Engineer: The target is a nucleotidyltransferase domain-containing protein from the Bacteroidota/Chlorobiota group: MYGLKSLEMKQIISVLEDFLEVEEAVIFGSRAMGNYRRSSDVDIALKGRLVNGEVTARVGAALNGLPGKPFRFDVVCYSELDNPVLIEHIGRVGQVLYRKRFAGFRLDPDSDYIR

The starting nanobody, numbered sequentially along its chain, is: QVQLQESGGGLVQAGGSLRLSCAASGNTDRILIMGWYRQAPGKERELVASIASTGYADYADSVKGRFTISRDNAKNTVYLQMNSLKPEDTAVYYCAALAARSPYTPRSDDNGEIYWGQGTQVTVSS

Analyst: Every structure and binding outcome discussed here is a computed prediction, not a measurement.

Engineer: With the starting nanobody as the template, what does Asp29→Glu/Tyr56→Phe do?

Analyst: Predicted binding is essentially unchanged, so the template stays. In CDR1, either acid at 29 only grazes the target's Arg49 and Leu50. In CDR2, Tyr56 lies against the target's Glu24 and Arg99 and hydrogen-bonds to the latter. Phenylalanine, lacking the hydroxyl, gives up that bond and rests on target Arg99 and Arg101, which suggests the bond is dispensable.

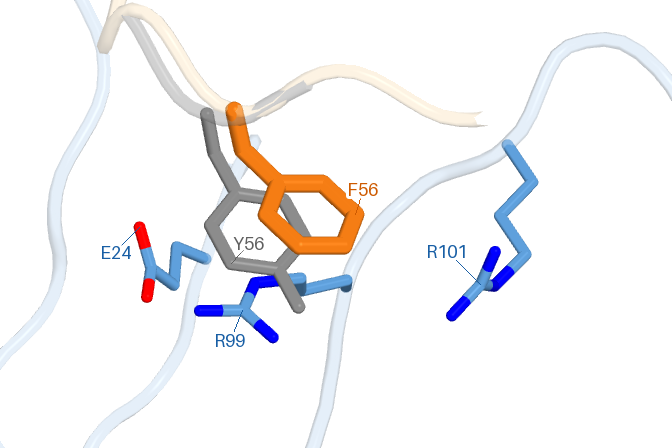
Tyr56→Phe, with the old side chain in gray, the new one in orange, and target residues Glu24, Arg99 and Arg101 in blue. Dashes in these pictures mark polar contacts in a single prediction; some don't hold up in repeat predictions, and the text doesn't count them.

Engineer: What about Leu32→Lys in CDR1?

Analyst: That is a large predicted loss. Leu32 nestles against the target's Leu20, Glu23, Arg49 and Leu50, while the lysine variant cannot be placed reliably. Burying a charge beside two leucines is probably costly, even with a glutamate nearby.

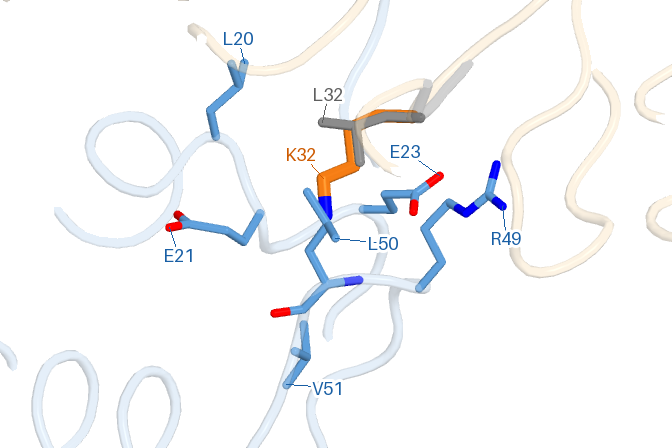
Leu32→Lys laid onto the earlier design's pose, near target Leu20, Glu23, Arg49 and Leu50.

Engineer: How does Tyr104→Ser/Asp109→Arg fare in CDR3?

Analyst: It brings a predicted gain, and both swaps enter the template. Asp109 has no stable partner, whereas Arg109 lies against the target's Asp18 and Phe105, pairs backbone to backbone with Asp18, and hydrogen-bonds to the backbone of target Gly104. Binder Ser108 also gains a backbone bond to Asp18. Binder position 104 hardly reaches the target either way. Replacing a negative charge near Asp18 plausibly lets the loop settle, though neither swap is tested alone.

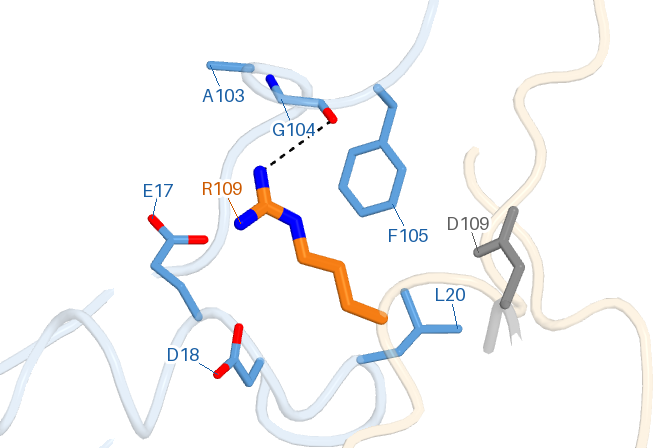
Asp109→Arg with the old binder laid onto the new pose, near target Asp18, Gly104 and Phe105.

Engineer: And Arg109→Ile/Tyr115→Trp, in the same loop?

Analyst: The prediction stays about level, and the template keeps Arg109 and Tyr115. Isoleucine retains the backbone bond to target Asp18 and the packing against Asp18 and Phe105, but drops the bond to Gly104. Binder Arg107 also leaves target Phe19, and neither ring at 115 finds a steady partner. A positive charge at 109 therefore seems optional.

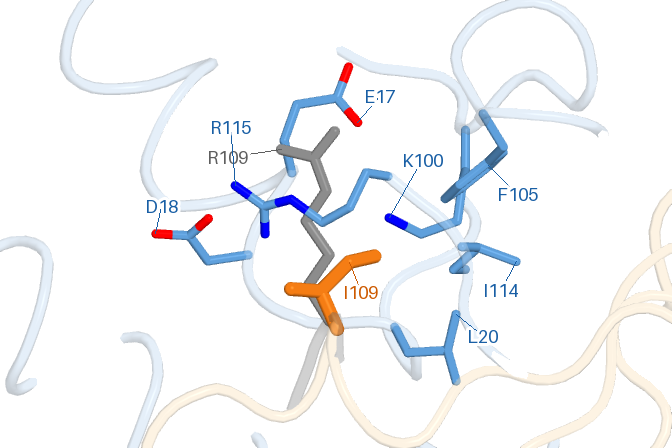
Arg109→Ile among target Glu17, Asp18, Leu20 and Phe105.

Engineer: What happens with Ser104→Tyr/Arg107→Phe?

Analyst: A predicted gain makes this variant the template. Arg107 touches the target's Asp18 and Phe19 and forms a salt bridge with Asp18. Phe107 instead sits against Phe19 and the target's helical Glu54, Val55 and Arg58, with a backbone hydrogen bond to Glu21. The restored Tyr104 also bonds to Glu21, while binder Ser108 loses its bond to Asp18. The phenyl ring likely suits this patch of nonpolar groups and the carbon stems of charged residues, but both swaps may contribute.

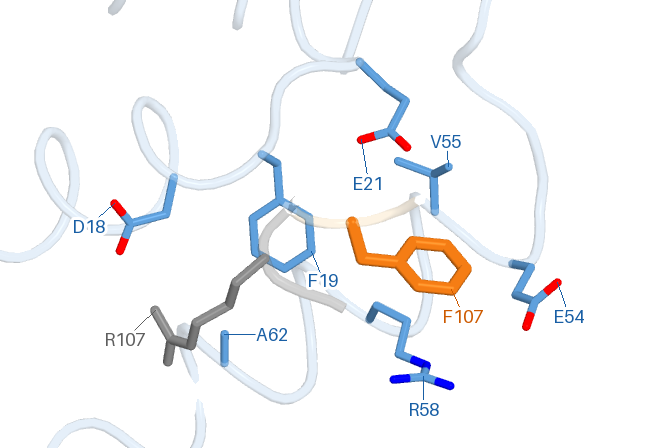
Arg107→Phe with target Asp18, Phe19, Glu21, Glu54, Val55 and Arg58.

Engineer: What comes of Ala97→Leu/Ile114→Ser, toward the two ends of CDR3?

Analyst: The pair gives a large predicted loss. Binder Ile114 covers the target's Phe102 and Phe105, and the small, polar serine reaches only Phe105. Position 97 merely brushes Phe102 before and after. Elsewhere, binder Ile33 and Leu47 lose target Arg101 and Phe102 respectively, and Arg109 loses its backbone pairing with target Asp18. Thinner nonpolar cover is a likely cause, although Leu97 could also distort the loop's base.

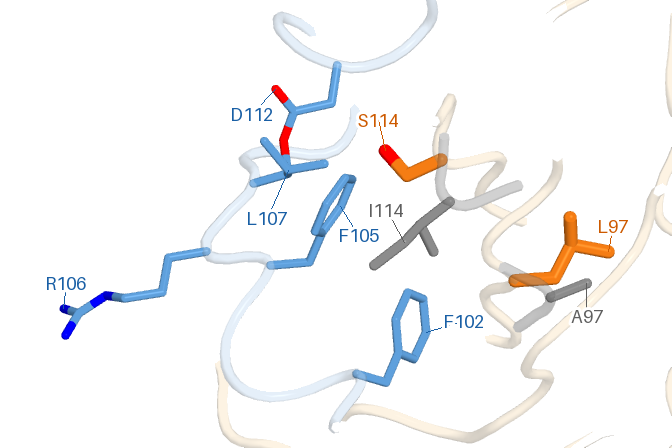
Ala97→Leu/Ile114→Ser near target Phe102, Phe105 and Leu107.

Engineer: Back in CDR1, how does Leu32→Tyr compare?

Analyst: The predicted loss is large. Leucine fits among the target's Leu20, Glu23 and Leu50, and with tyrosine no dependable complex emerges. Taken with the lysine result, this suggests a site that prefers a compact, nonpolar side chain.

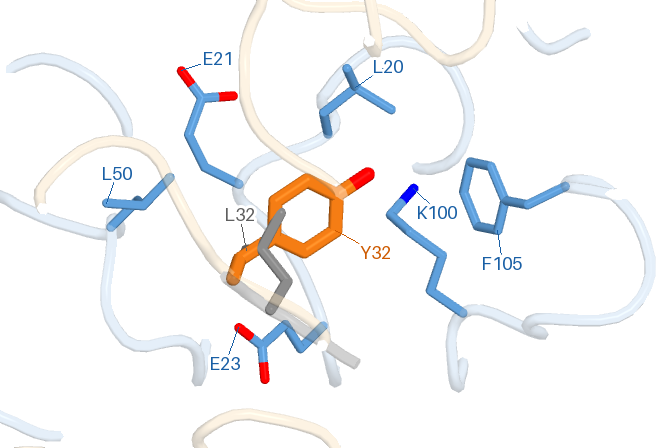
Leu32→Tyr beside target Leu20, Glu23 and Leu50.

Engineer: What about Ile33→Gln/Pro106→Ala, in CDR1 and CDR3?

Analyst: This variant also shows a large predicted loss. Ile33 lies along the target's Lys100, Arg101 and Phe102. Glutamine hydrogen-bonds to the backbone of Lys100 and Phe102 but packs against Phe102 alone. Ala106 gives up proline's faint touch on target Glu21. Binder Leu47 shifts from target Phe102 to Ala103, and binder Ile114 leaves target Phe105. The new bonds apparently cannot repay the lost packing, though removing proline may also loosen CDR3.

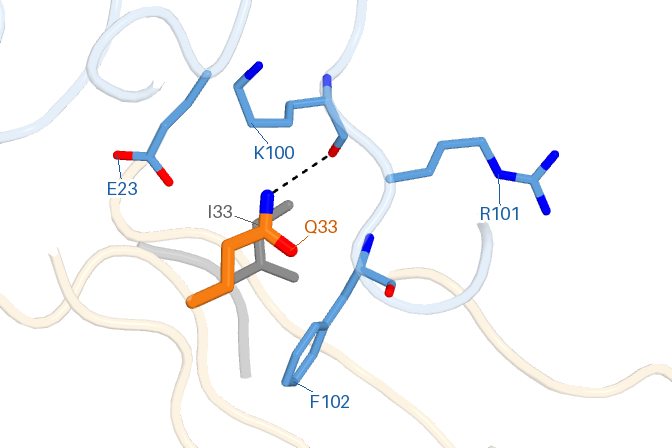
Ile33→Gln with target Lys100, Arg101 and Phe102.

Engineer: How does CDR3 respond to Ala96→Phe/Leu98→Met?

Analyst: With a large predicted loss. Ala96 sits against the target's Phe102, and Leu98 reaches its Leu20, Lys100, Phe102 and Phe105. The variant has no trustworthy bound arrangement to inspect. A ring in place of a methyl group could crowd Phe102, but that cannot be separated from methionine's effect.

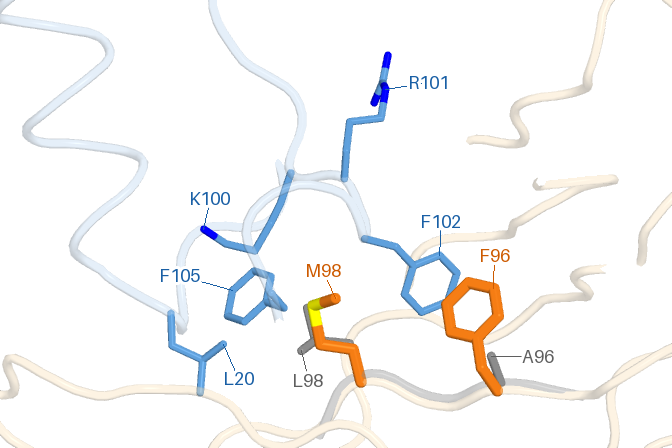
Ala96→Phe/Leu98→Met laid onto the earlier design's pose, near target Leu20, Lys100, Phe102 and Phe105.

Engineer: What does Phe107→Ala do by itself?

Analyst: It produces a predicted loss. The ring's contacts with target Phe19, Glu54, Val55 and Arg58 give way to a light touch on Asp18 and Phe19, and the backbone bond to Glu21 disappears. Binder Arg109 also slips off target Phe105. This single swap shows that Phe107 contributes, probably by filling a space that a methyl group cannot.

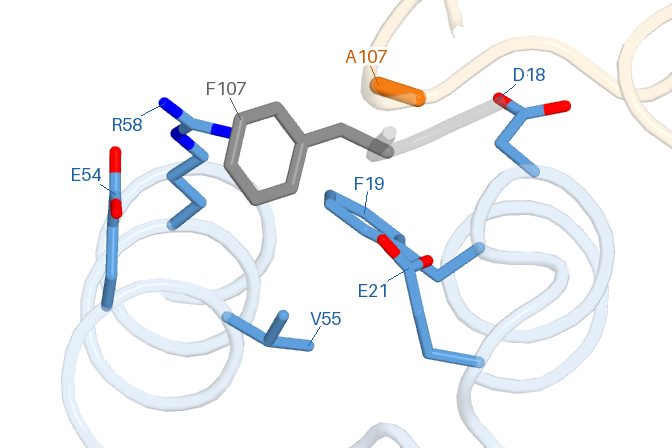
Phe107→Ala with target Asp18, Phe19, Glu54, Val55 and Arg58.

Engineer: And Ile33→Val?

Analyst: A predicted loss follows. One carbon shorter, valine keeps the target's Lys100 and Phe102 but misses Arg101. CDR3 rearranges too: Phe107 trades target Phe19, Glu54 and Val55 for Leu50 and a backbone bond to Leu20. Even a small trim here seems able to change how the binder sits.

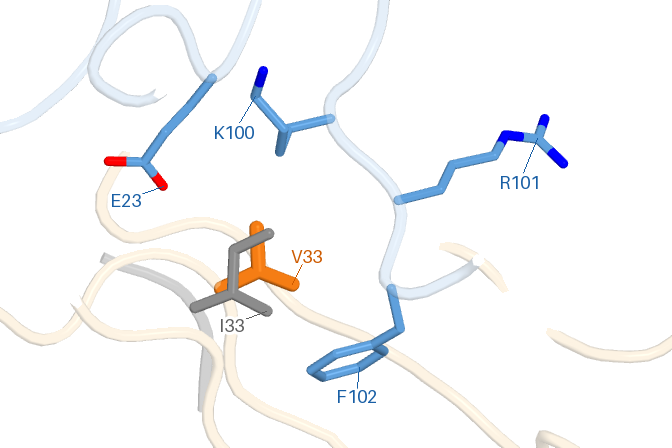
Ile33→Val beside target Lys100, Arg101 and Phe102.

Engineer: What is the result of Asp58→Ser/Phe107→Trp?

Analyst: It is a large predicted loss. In CDR2, Asp58 forms a salt bridge with target Arg101; serine makes no lasting contact, and binder Ile33 loses that arginine too. Tryptophan covers the same target residues as Phe107 but lacks the backbone bond to Glu21. Binder Arg109 does gain a salt bridge to target Asp18. The weaker hold on Arg101, the bulkier ring, or both could be responsible.

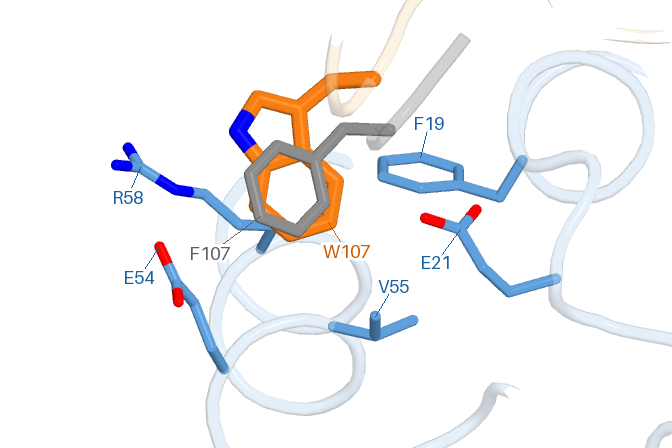
Phe107→Trp with target Phe19, Glu21, Glu54, Val55 and Arg58.

Engineer: How about Ile33→Phe?

Analyst: That swap comes out as a predicted loss. The ring keeps target Lys100 and Phe102 but not Arg101. Binder Leu47, Phe107 and Arg109 also lose target Phe102, Glu54 and Phe105, respectively. Glutamine, valine and phenylalanine all miss Arg101, so isoleucine's shape appears to matter beyond its being nonpolar.

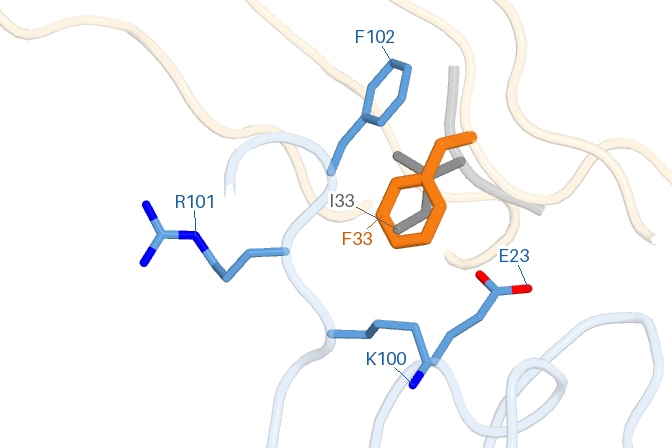
Ile33→Phe near target Glu23, Lys100, Arg101 and Phe102.

Engineer: What does Ser53→Tyr/Ala97→Leu give?

Analyst: A large predicted loss. In CDR2, Ser53 hydrogen-bonds to target Glu23 through both backbone and side chain, and to the backbone of target Arg49. Ala97 only skims target Phe102. The variant yields no reliable placement. Tyrosine may be too big for serine's polar niche, but Leu97 appears in two heavily penalized variants and could share the blame.

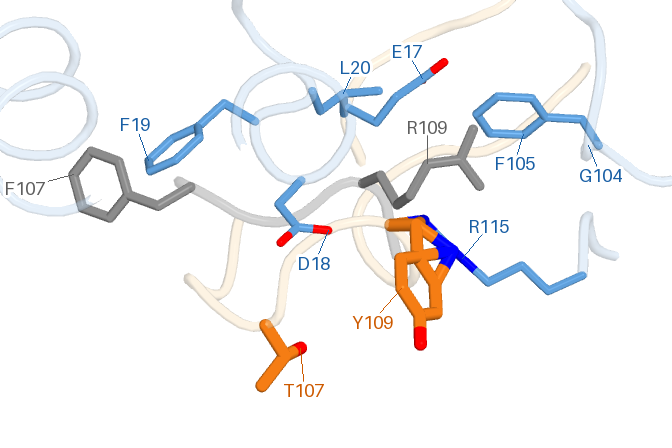
Phe107→Thr/Arg109→Tyr near target Asp18, Phe19, Phe105 and Arg115.

Engineer: Taking a step back, the variant Phe107→Thr/Arg109→Tyr comes just before that one, on the same template. How does it fare?

Analyst: It too suffers a large predicted loss. Thr107 has no stable contact where phenylalanine meets target Phe19 and the helix. Tyr109 touches only target Arg115, abandoning arginine's hydrogen bonds to the backbone of Glu17, Asp18 and Gly104 and its packing against Asp18 and Phe105. Two CDR3 footholds vanish together, which may explain a larger loss than with Phe107→Ala. Like Ser53→Tyr/Ala97→Leu, this pair is not carried forward.

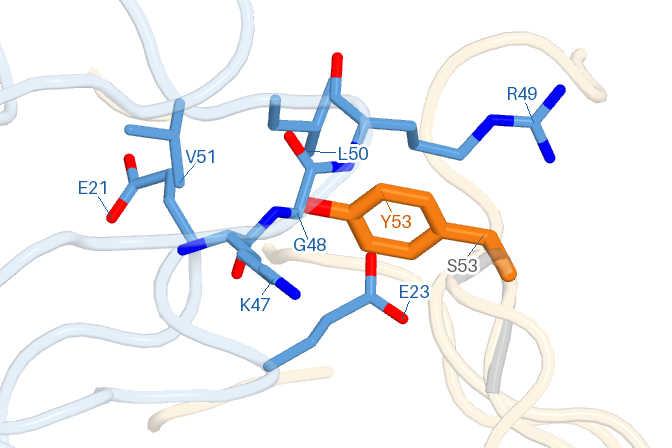
Ser53→Tyr laid onto the earlier design's pose, near target Glu23, Gly48 and Arg49.

Engineer: What happens with Thr54→Val in CDR2?

Analyst: The result is a predicted gain, and Val54 joins the template. Threonine hydrogen-bonds to target Glu24 and rests against Glu24 and Lys47. Valine replaces the hydroxyl with a methyl, fits against target Glu23, Lys47 and Gly48, and makes a backbone hydrogen bond to Glu23. Binder Tyr56 gains contact with Glu23 as well. A closer fit against these strands seems worth more than the hydroxyl's bond.

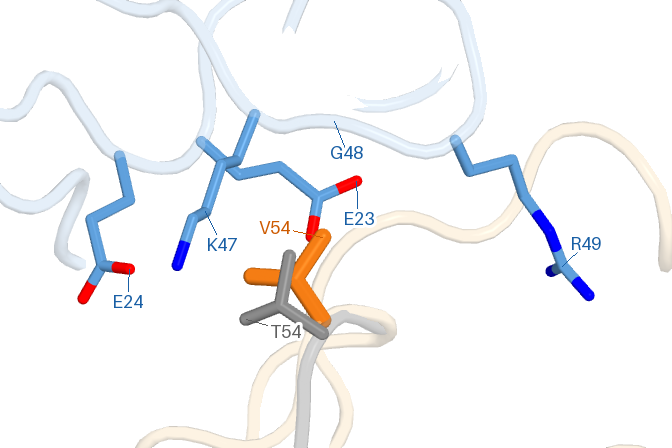
Thr54→Val with target Glu23, Glu24, Lys47 and Gly48.

Engineer: And Asn111→Phe in CDR3?

Analyst: That leads to a predicted loss. Asn111 scarcely reaches target Leu20, whereas phenylalanine settles against target Phe105. However, binder Ile33 loses target Arg101, Leu98 loses target Lys100, and Tyr104 loses its hydrogen bond to target Glu21. Despite some extra CDR3 contact with the target's helix, accommodating the ring apparently costs more than it adds.

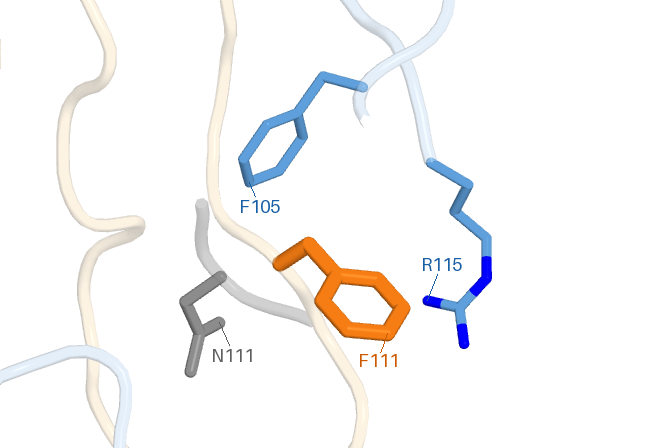
Asn111→Phe with the old binder laid onto the new pose, near target Phe105 and Arg115.

Engineer: Which design is best overall?

Analyst: The template carrying Thr54→Val/Arg107→Phe/Asp109→Arg, with position 104 back at its original tyrosine. It shows a large predicted gain over the start and a confidently modelled interface. Its sequence is: QVQLQESGGGLVQAGGSLRLSCAASGNTDRILIMGWYRQAPGKERELVASIASVGYADYADSVKGRFTISRDNAKNTVYLQMNSLKPEDTAVYYCAALAARSPYTPFSRDNGEIYWGQGTQVTVSS

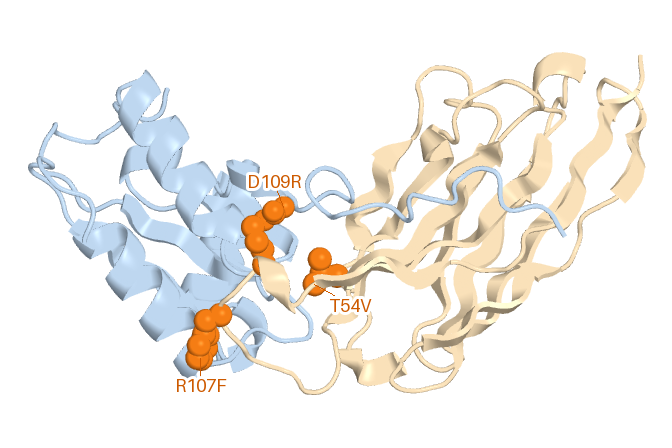
The whole final complex, with the target in pale blue, the binder in pale orange, and side chains that differ from the start as orange spheres.

Engineer: So what does this target want from a binder?

Analyst: The predictions favor closely fitted, mostly nonpolar cover for the target's Phe102, Phe105 and Leu107. The binder supplies it through Ile33, Ala96, Leu98 and Ile114, helped by framework Tyr37, Leu47 and Trp116. They also favor leucine at 32, against target Leu20 and Leu50, and phenylalanine at 107, between target Phe19 and the helix.

Around that core, they favor small residues, Ser53 and Val54, that hydrogen-bond to target Glu23. The best design also keeps Asp58 opposite target Arg101 and Tyr104 bonded to target Glu21. At binder position 109, arginine or isoleucine can pack against target Asp18 and Phe105 while the backbone pairs with Asp18.

The predictions disfavor lysine or tyrosine at binder position 32, reshaping Ile33, shrinking Phe107 and adding a phenyl ring at 111. Less certainly, because those swaps come in pairs, they disfavor bulk at 53, 96 or 97 and serine at 58 or 114. A new hydrogen bond or ring contact is unlikely to help if it displaces packing that already fits.